The starting design was a 64-residue minibinder, modelled with its first strand slotted between two strands of the target and its helix lying across the neighbouring surface. The target was an unannotated protein from Actinomycetota, and the sequence used may be just one domain of it.

Target sequence: MRRVLRQDPDVILVGEMRDEETVSTALSAAETGHLVLSTVHTVDAPETVNRLIDFFPPHMHQQVRAMLAGTVRGIISQRLVPDTAGGRVAAVEVLRMTGRVRDMILDPQQTGRLPEVIADGEYYGMQSFDQALLGHVRGGRVTMEAALVAASNPHDFKLLVAADGKRGTTMDDLADAEGRRGAEEESDRTGS

Starting design: MKILIFLYNPDKPKKYSKLLEKIADEIFEAAIKAFKKGLDFSVTIRFEDGEPKINFKFKNPLKQ

The two are predicted to dock like this:
Amino acid sequence: MRRVLRQDPDVILVGEMRDEETVSTALSAAETGHLVLSTVHTVDAPETVNRLIDFFPPHMHQQVRAMLAGTVRGIISQRLVPDTAGGRVAAVEVLRMTGRVRDMILDPQQTGRLPEVIADGEYYGMQSFDQALLGHVRGGRVTMEAALVAASNPHDFKLLVAADGKRGTTMDDLADAEGRRGAEEESDRTGS
Amino acid sequence: MKILIFLYNPDKPKKYSKLLEKIADEIFEAAIKAFKKGLDFSVTIRFEDGEPKINFKFKNPLKQ
Repeated sequence: MRRVLRQDPDVILVGEMRDEETVSTALSAAETGHLVLSTVHTVDAPETVNRLIDFFPPHMHQQVRAMLAGTVRGIISQRLVPDTAGGRVAAVEVLRMTGRVRDMILDPQQTGRLPEVIADGEYYGMQSFDQALLGHVRGGRVTMEAALVAASNPHDFKLLVAADGKRGTTMDDLADAEGRRGAEEESDRTGS
Repeated sequence: MKILIFLYNPDKPKKYSKLLEKIADEIFEAAIKAFKKGLDFSVTIRFEDGEPKINFKFKNPLKQ
């Protein structure tokens, strides 16, 4: 794989990236105009970004962030969740590159906000795991209990479900409902 | 748990940069669809006469 960079097909498949050398090769190929498809052993798109950076020594992190911000086009992450029919269904997170995503990757103080950017990015075709789970609960494919176990943020997921009960409202109305419902979920009790 | 990452610098145009963006977009959208349905998929890309030929194959890993 490493020996095909400059004179080979415009599309490169890299197996799982699990060390600095493989990640460096993938990023360099992307920087020179190849389409690189690869995998990482992580749980979601924000962790994927952090893991790719963490393969490098700290003194290289700023440079790696710049390379990622310039080359990442998208990250697709899948979870399998128990369904109501005794099988499993897929919940999928989609990250797409936008100016806001770029800003979050470039700034180490902002990278932790990627989950919010994904959840707010429906216009750009982005979707969080919790939004995918809401669709499954709404469709009767996943129980509320199973969705809460699988959710990235169970508190925020409860807010999404509460706001969904006002089907047909505008996005402004949805934001208002989430504010009111959020107060109800601030009780001291966990879901125990 | 499956993660697929797409890397491409759109600001470094090569002779085929517009085609590469279209290929990347098509693969990305197909991968999203396959992941949502819990399917495995493979992609074959061939360039013939300067045109990409993209073929997708999908398989349900839960079916025998």

All structures here were computed, and every effect on binding is a judgement drawn from a predicted interface, with nothing measured.

The binder's first strand made backbone hydrogen bonds with target V36 and S38 on one side and with target R73, G74, I76 and Q78 on the other. From the helix, binder F28, I32 and F35 covered a largely hydrophobic patch around target I76, V92 and V94. Each mutant was built on the best design so far, called the parent sequence, and compared with it. Below, residues belong to the binder unless they are labelled as the target's.

The first mutant was N9K+A24L. N9, in the loop after the first strand, made a backbone hydrogen bond with target A30 and lay against target E31, while A24 in the helix touched target L35. In terms of predicted binding, the pair made the binder superior to the starting design.

K9 kept both contacts and added a salt bridge with target E31. L24 reached target R73 as well as L35, and nearby I27 now met target L37. A complementary charge and a fuller hydrophobic surface could each have helped, though their shares cannot be separated. This mutant became the parent sequence.

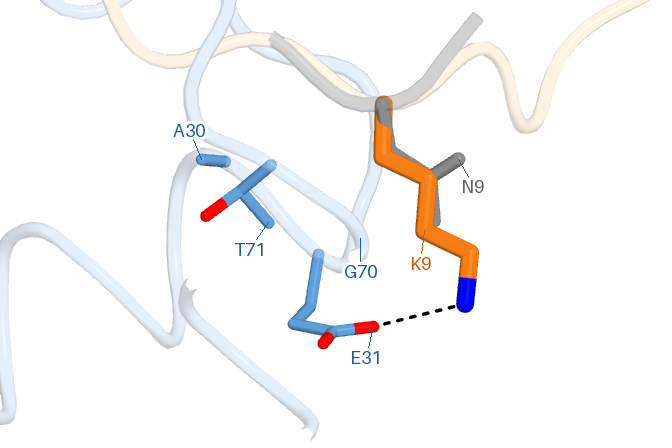
N9K beside target A30, E31, G70 and T71, with the old side chain in gray, the new one in orange and the target's residues in blue. Throughout, dashed lines are the polar contacts of just the one model drawn; the description keeps to bonds found in a majority of the models.

Next came I3F, in the first strand, where isoleucine nestled against target T42, V43, D44 and S77. The computed affinity showed a steep decline from the parent sequence. F3 touched the same residues, but I5 shifted from target S38 toward target V40 and T48. The aromatic ring may have been too bulky for the site, disturbing how the strand sat.

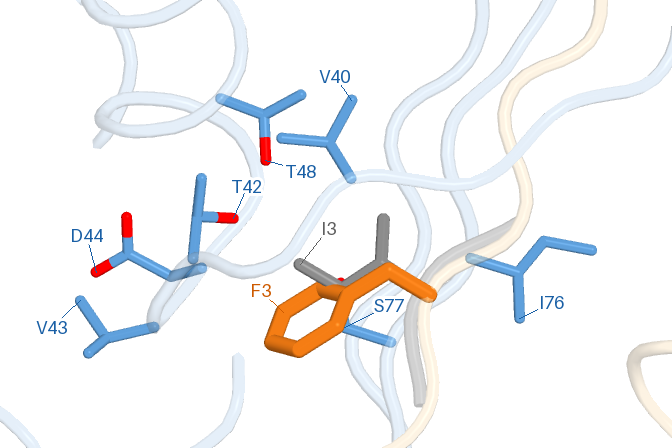
I3F with target V40, T42, V43, D44, T48, I76 and S77.

E21D+E29R changed two helix glutamates, which formed salt bridges with target R73 and R96, respectively. This variant was predicted to bind worse than the parent sequence. Neither new residue held a steady contact with the target. Aspartate keeps the charge but probably fell short of target R73, while arginine at position 29 put a positive charge where target R96 had been paired with a negative one.

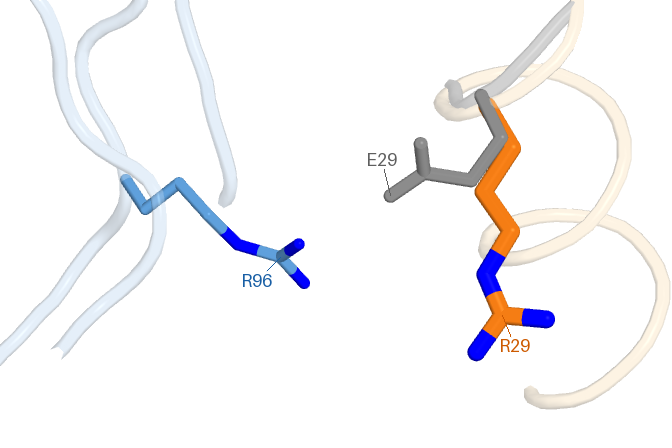
E29R with target R96.

In Y8V+F28D, both original residues were aromatic. Y8 rested on target G33, H34 and L35 and made a backbone hydrogen bond with target T71, and F28 covered target G74, I76, V94 and R96. For binding, the model rated this mutant far inferior to the parent sequence. It could not be placed on the target with confidence, so no new contacts can be described. Shrinking one ring to valine and putting a charge on a mostly hydrophobic patch are both plausible causes.

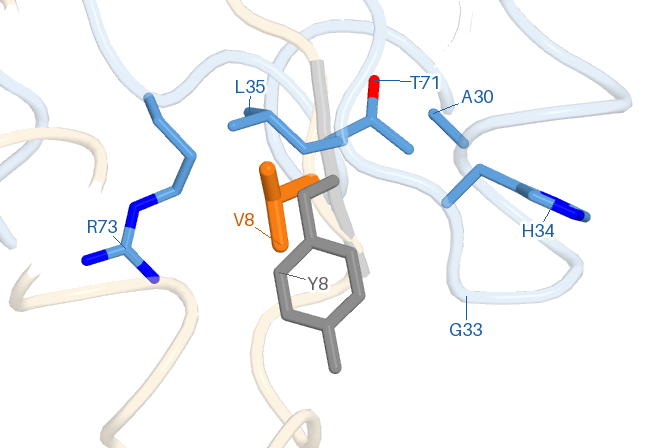
Y8V with target A30, G33, H34, L35, T71 and R73.

L4M+F41V paired a mutation in the first strand with one in the second. L4 made a backbone hydrogen bond with target I76, and F41 had no stable contact with the target. The expected affinity was an improvement over the parent sequence.

M4 kept the backbone bond, V41 likewise made no lasting contact, and I5 picked up target M17. These small differences do not explain the gain or show which mutation supplied it. Both were carried forward in the new parent sequence.

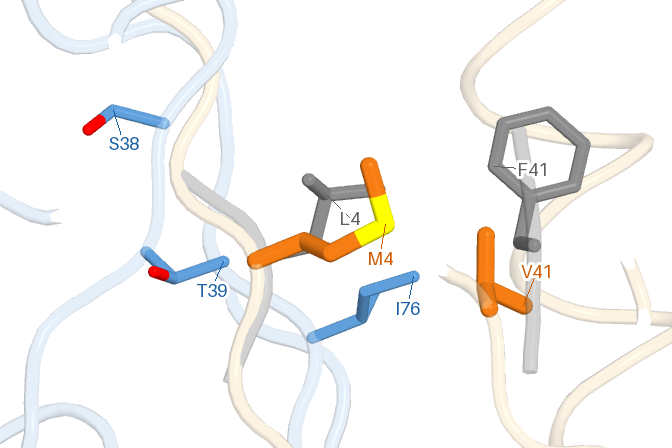
L4M and F41V with target S38, T39 and I76.

P61V altered the loop near the binder's C-terminus, where proline only grazed target L80. The P61V variant bound better than the parent sequence, according to the prediction.

V61 settled against target L80 and formed a backbone hydrogen bond to target R88. Its neighbour L62 also bonded to target R88 and leaned on target V89. Proline restricts the backbone and lacks an amide hydrogen, so replacing it probably freed the tail to lie along the target. This mutant became the parent sequence.

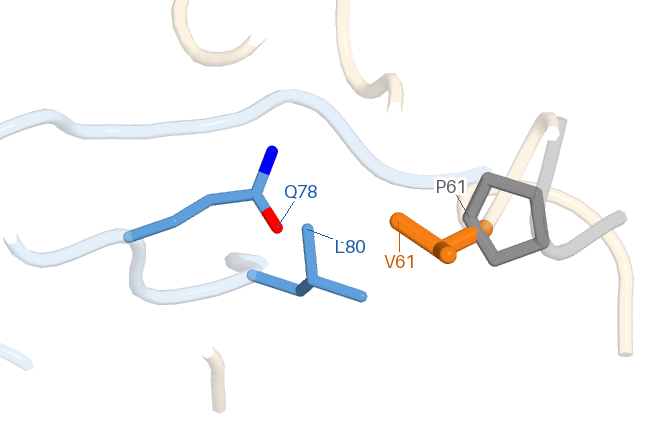
P61V with target Q78 and L80.

M4I returned to position 4, where methionine engaged target I76 through its backbone. As modelled, the mutation left the binder inferior to the parent sequence in binding. I4 kept that bond and even added packing against target I76, but F47 lost target P9 and L62 lost its hydrogen bond to target R88. The branched side chain may have nudged the binder out of place, a reminder that a local gain can come with distant losses.

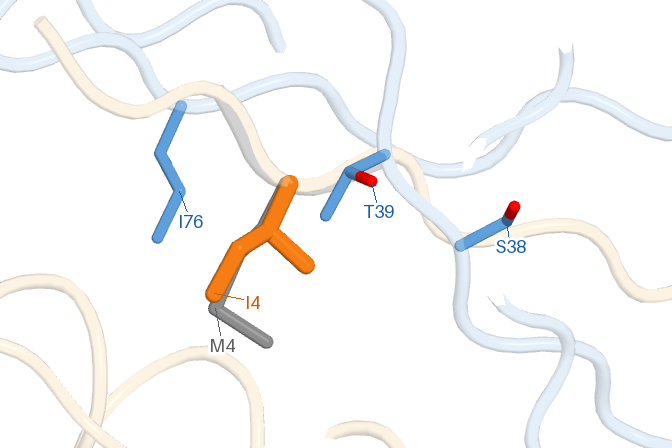
M4I with target S38, T39 and I76.

T44I+F47K changed the second strand, where T44 brushed target L13 and F47 lay on target D8 and P9. Predicted affinity fell far below that of the parent sequence. Neither new side chain kept a steady contact, and I23 lost target L35, although V43 gained target L37. Lysine found no salt bridge with target D8. Losing the ring against target P9 is a likely cost, but T44I may also have contributed.

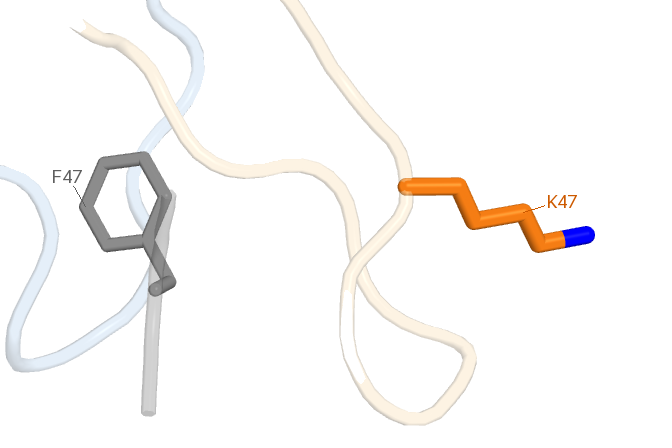
F47K, with the old binder laid onto the new pose and no target residue close enough to be drawn.

F35I+F47V replaced two phenylalanines with smaller, branched residues. F35, in the helix, packed against target I76, Q78 and V92 and made a backbone hydrogen bond to target Q78, while F47 covered target D8 and P9. This variant was expected to bind far worse than the parent sequence. The model found no reliable arrangement for the complex. Both replacements were hydrophobic, which suggests that size or shape mattered at one or both sites.

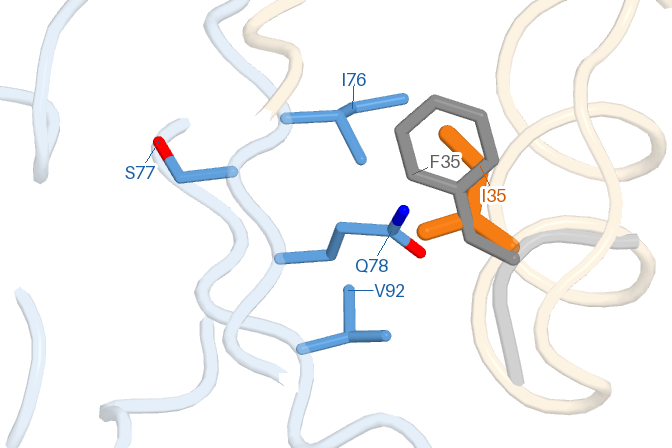
F35I with target I76, S77, Q78 and V92.

In L19F+R46H, the helix residue L19 had touched target P9, and R46 in the second strand had sat close to the like charge of target R3. In computed binding, the mutant was inferior to the parent sequence. Neither F19 nor H46 made a steady contact. Removing a repulsion might seem helpful, but any such benefit was apparently outweighed, perhaps by the lost packing on target P9.

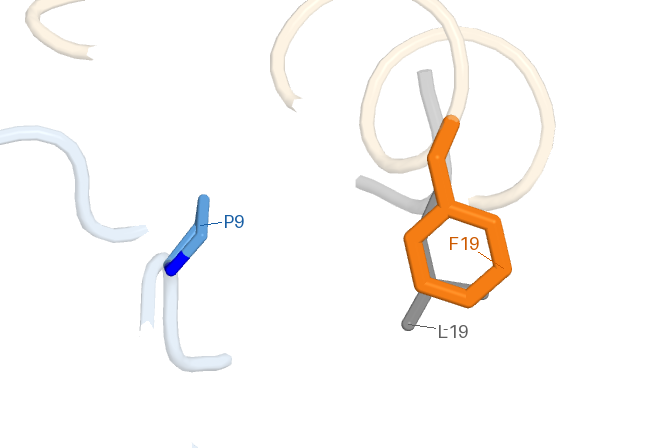
L19F with target P9.

T44S removed a methyl group from a residue that only skimmed target L13. The predicted affinity showed no real departure from the parent sequence, which was retained. Serine made the same faint contact, so the methyl group seemed to contribute little.

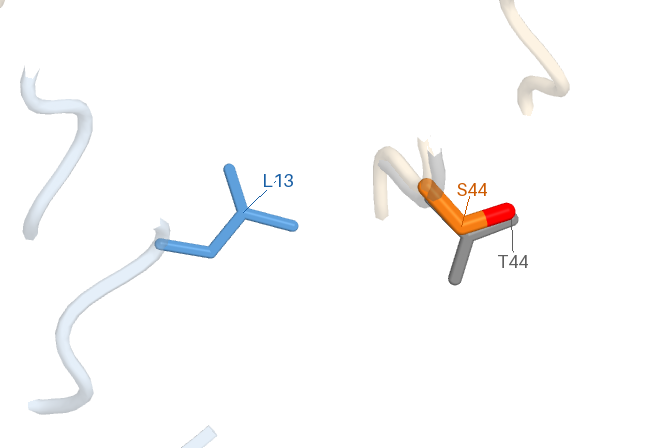
T44S with target L13.

F6Y+E21N touched both the first strand and the helix. F6 packed against target L37 and I76 and made backbone hydrogen bonds with target R73 and G74, while E21 formed its salt bridge with target R73. The model had this variant binding far worse than the parent sequence.

Y6 kept the contacts of phenylalanine, and N21 replaced the salt bridge with a hydrogen bond. Elsewhere, K9 lost its backbone bond with target A30, D11 left target T32 and I23 left target L35. A hydroxyl in hydrophobic surroundings, the missing charge, or both may have unsettled the interface.

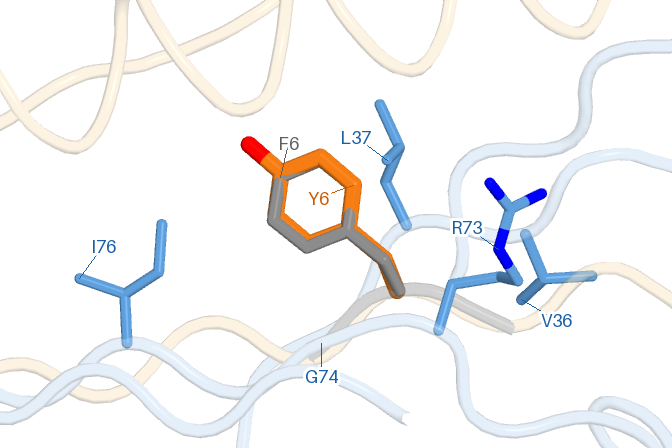
F6Y with target V36, L37, R73, G74 and I76.

I3L+L19A revisited I3, which sat against target T42, V43, D44 and S77, and L19, which rested on target P9. In terms of modelled binding, the pair made the binder inferior to the parent sequence.

L3 kept only target D44 from that set, instead touching target I75 and making a backbone hydrogen bond to target T39. A19 had no steady contact, and both I23 on target L35 and the bond from L62 to target R88 were lost. Together with the earlier mutants, this hinted that both sites select for shape, although neither mutation at position 19 was tested alone.

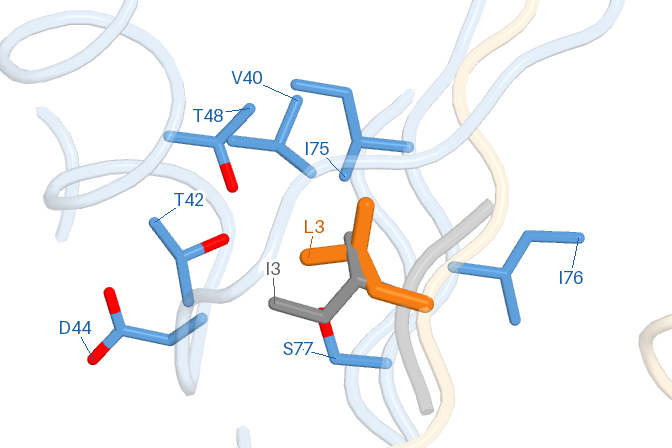
I3L with target V40, T42, D44, T48, I75, I76 and S77.

M1G removed the N-terminal side chain, which lay against target V43 and R79. The computed affinity was on par with that of the parent sequence, which stayed in place. G1 only just reached target Q78, while Q64 at the opposite end gained a backbone hydrogen bond to target R88. The methionine's contacts were either minor or offset by that gain.

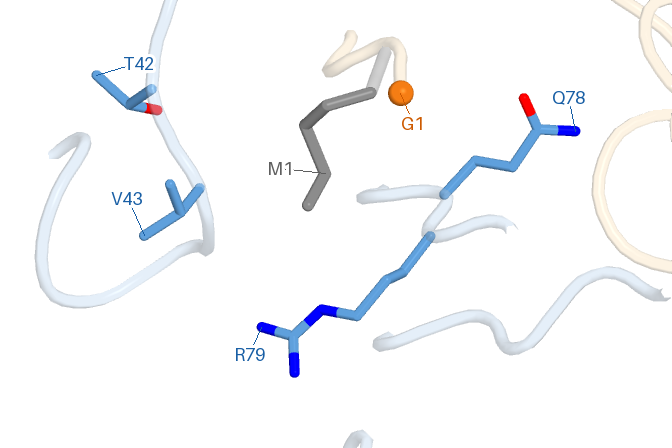
M1G with target T42, V43, Q78 and R79.

L7A+K12R changed the end of the first strand and the following loop. L7 packed among target A26, V36, T71 and V72, with a backbone hydrogen bond to target V36. K12 formed a salt bridge with target D10 and touched target G33. This variant was predicted to bind far worse than the parent sequence.

A7 retained the backbone bond but packed only against target T71. R12 moved to target T32 and lost the salt bridge despite keeping its charge. I5 shifted off target S38, and F47 lost target P9. An underfilled pocket at position 7 is a likely cause, though the lost ion pair may have added to it.

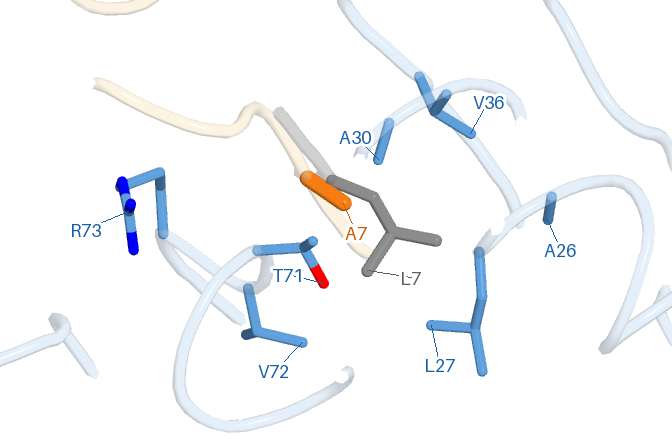
L7A with target A26, L27, A30, V36, T71, V72 and R73.

K12Q+F47R replaced the lysine that paired with target D10 and the phenylalanine that lay on target D8 and P9. Expected affinity declined from that of the parent sequence. Q12 still touched target G33 and hydrogen-bonded to the backbone of target E31, but had no charge to offer target D10. R47 touched target D8 without a salt bridge and missed target P9. The new polar contacts seemingly did not repay the lost ion pair and ring packing.

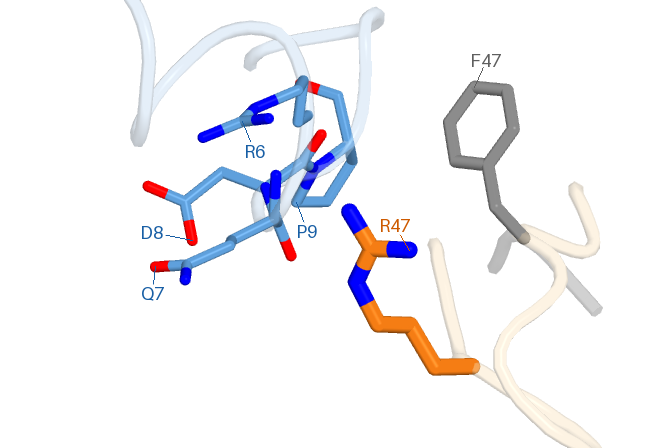
F47R with target R6, Q7, D8 and P9, the old binder laid onto the new pose.

The best design overall was the parent sequence established by P61V, carrying L4M+N9K+A24L+F41V+P61V. It was predicted to bind far better than the starting design, with a confidently modelled interface.

Final design: MKIMIFLYKPDKPKKYSKLLEKILDEIFEAAIKAFKKGLDVSVTIRFEDGEPKINFKFKNVLKQ

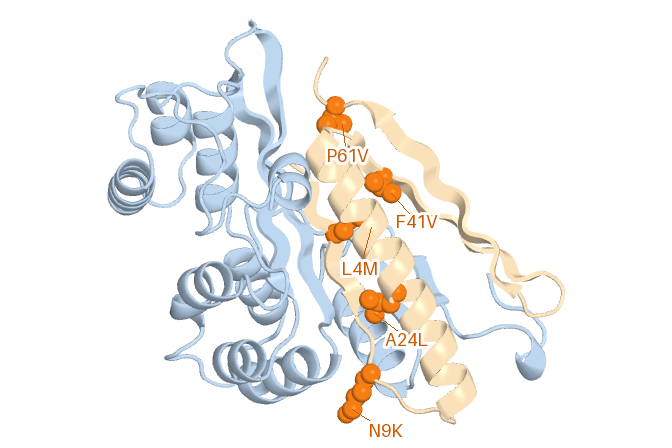
The whole final complex, with the target in pale blue, the binder in pale orange and the side chains that differ from the start as orange spheres.

For this target, the predictions favored a binder strand hydrogen-bonded between the target's own strands and fitted with well-matched hydrophobic side chains: isoleucine at position 3, methionine over isoleucine at 4, phenylalanine at 6 and leucine at 7. Around it, they favored aromatic rings at 8, 28, 35 and 47, leucines at 19 and 24, and valine in place of proline at 61, beside target L80 and R88. The preferred charges were lysines at 9 and 12 facing target E31 and D10, and glutamates at 21 and 29 facing target R73 and R96. Many of these preferences came from paired mutations and are less certain than those at 3, 4 and 61.

Position 1 tolerated glycine and position 44 tolerated serine. The models argued against extra bulk at position 3, shrinking the large hydrophobic anchors or replacing them with charges, and disturbing the salt bridges, even with a residue of the same charge.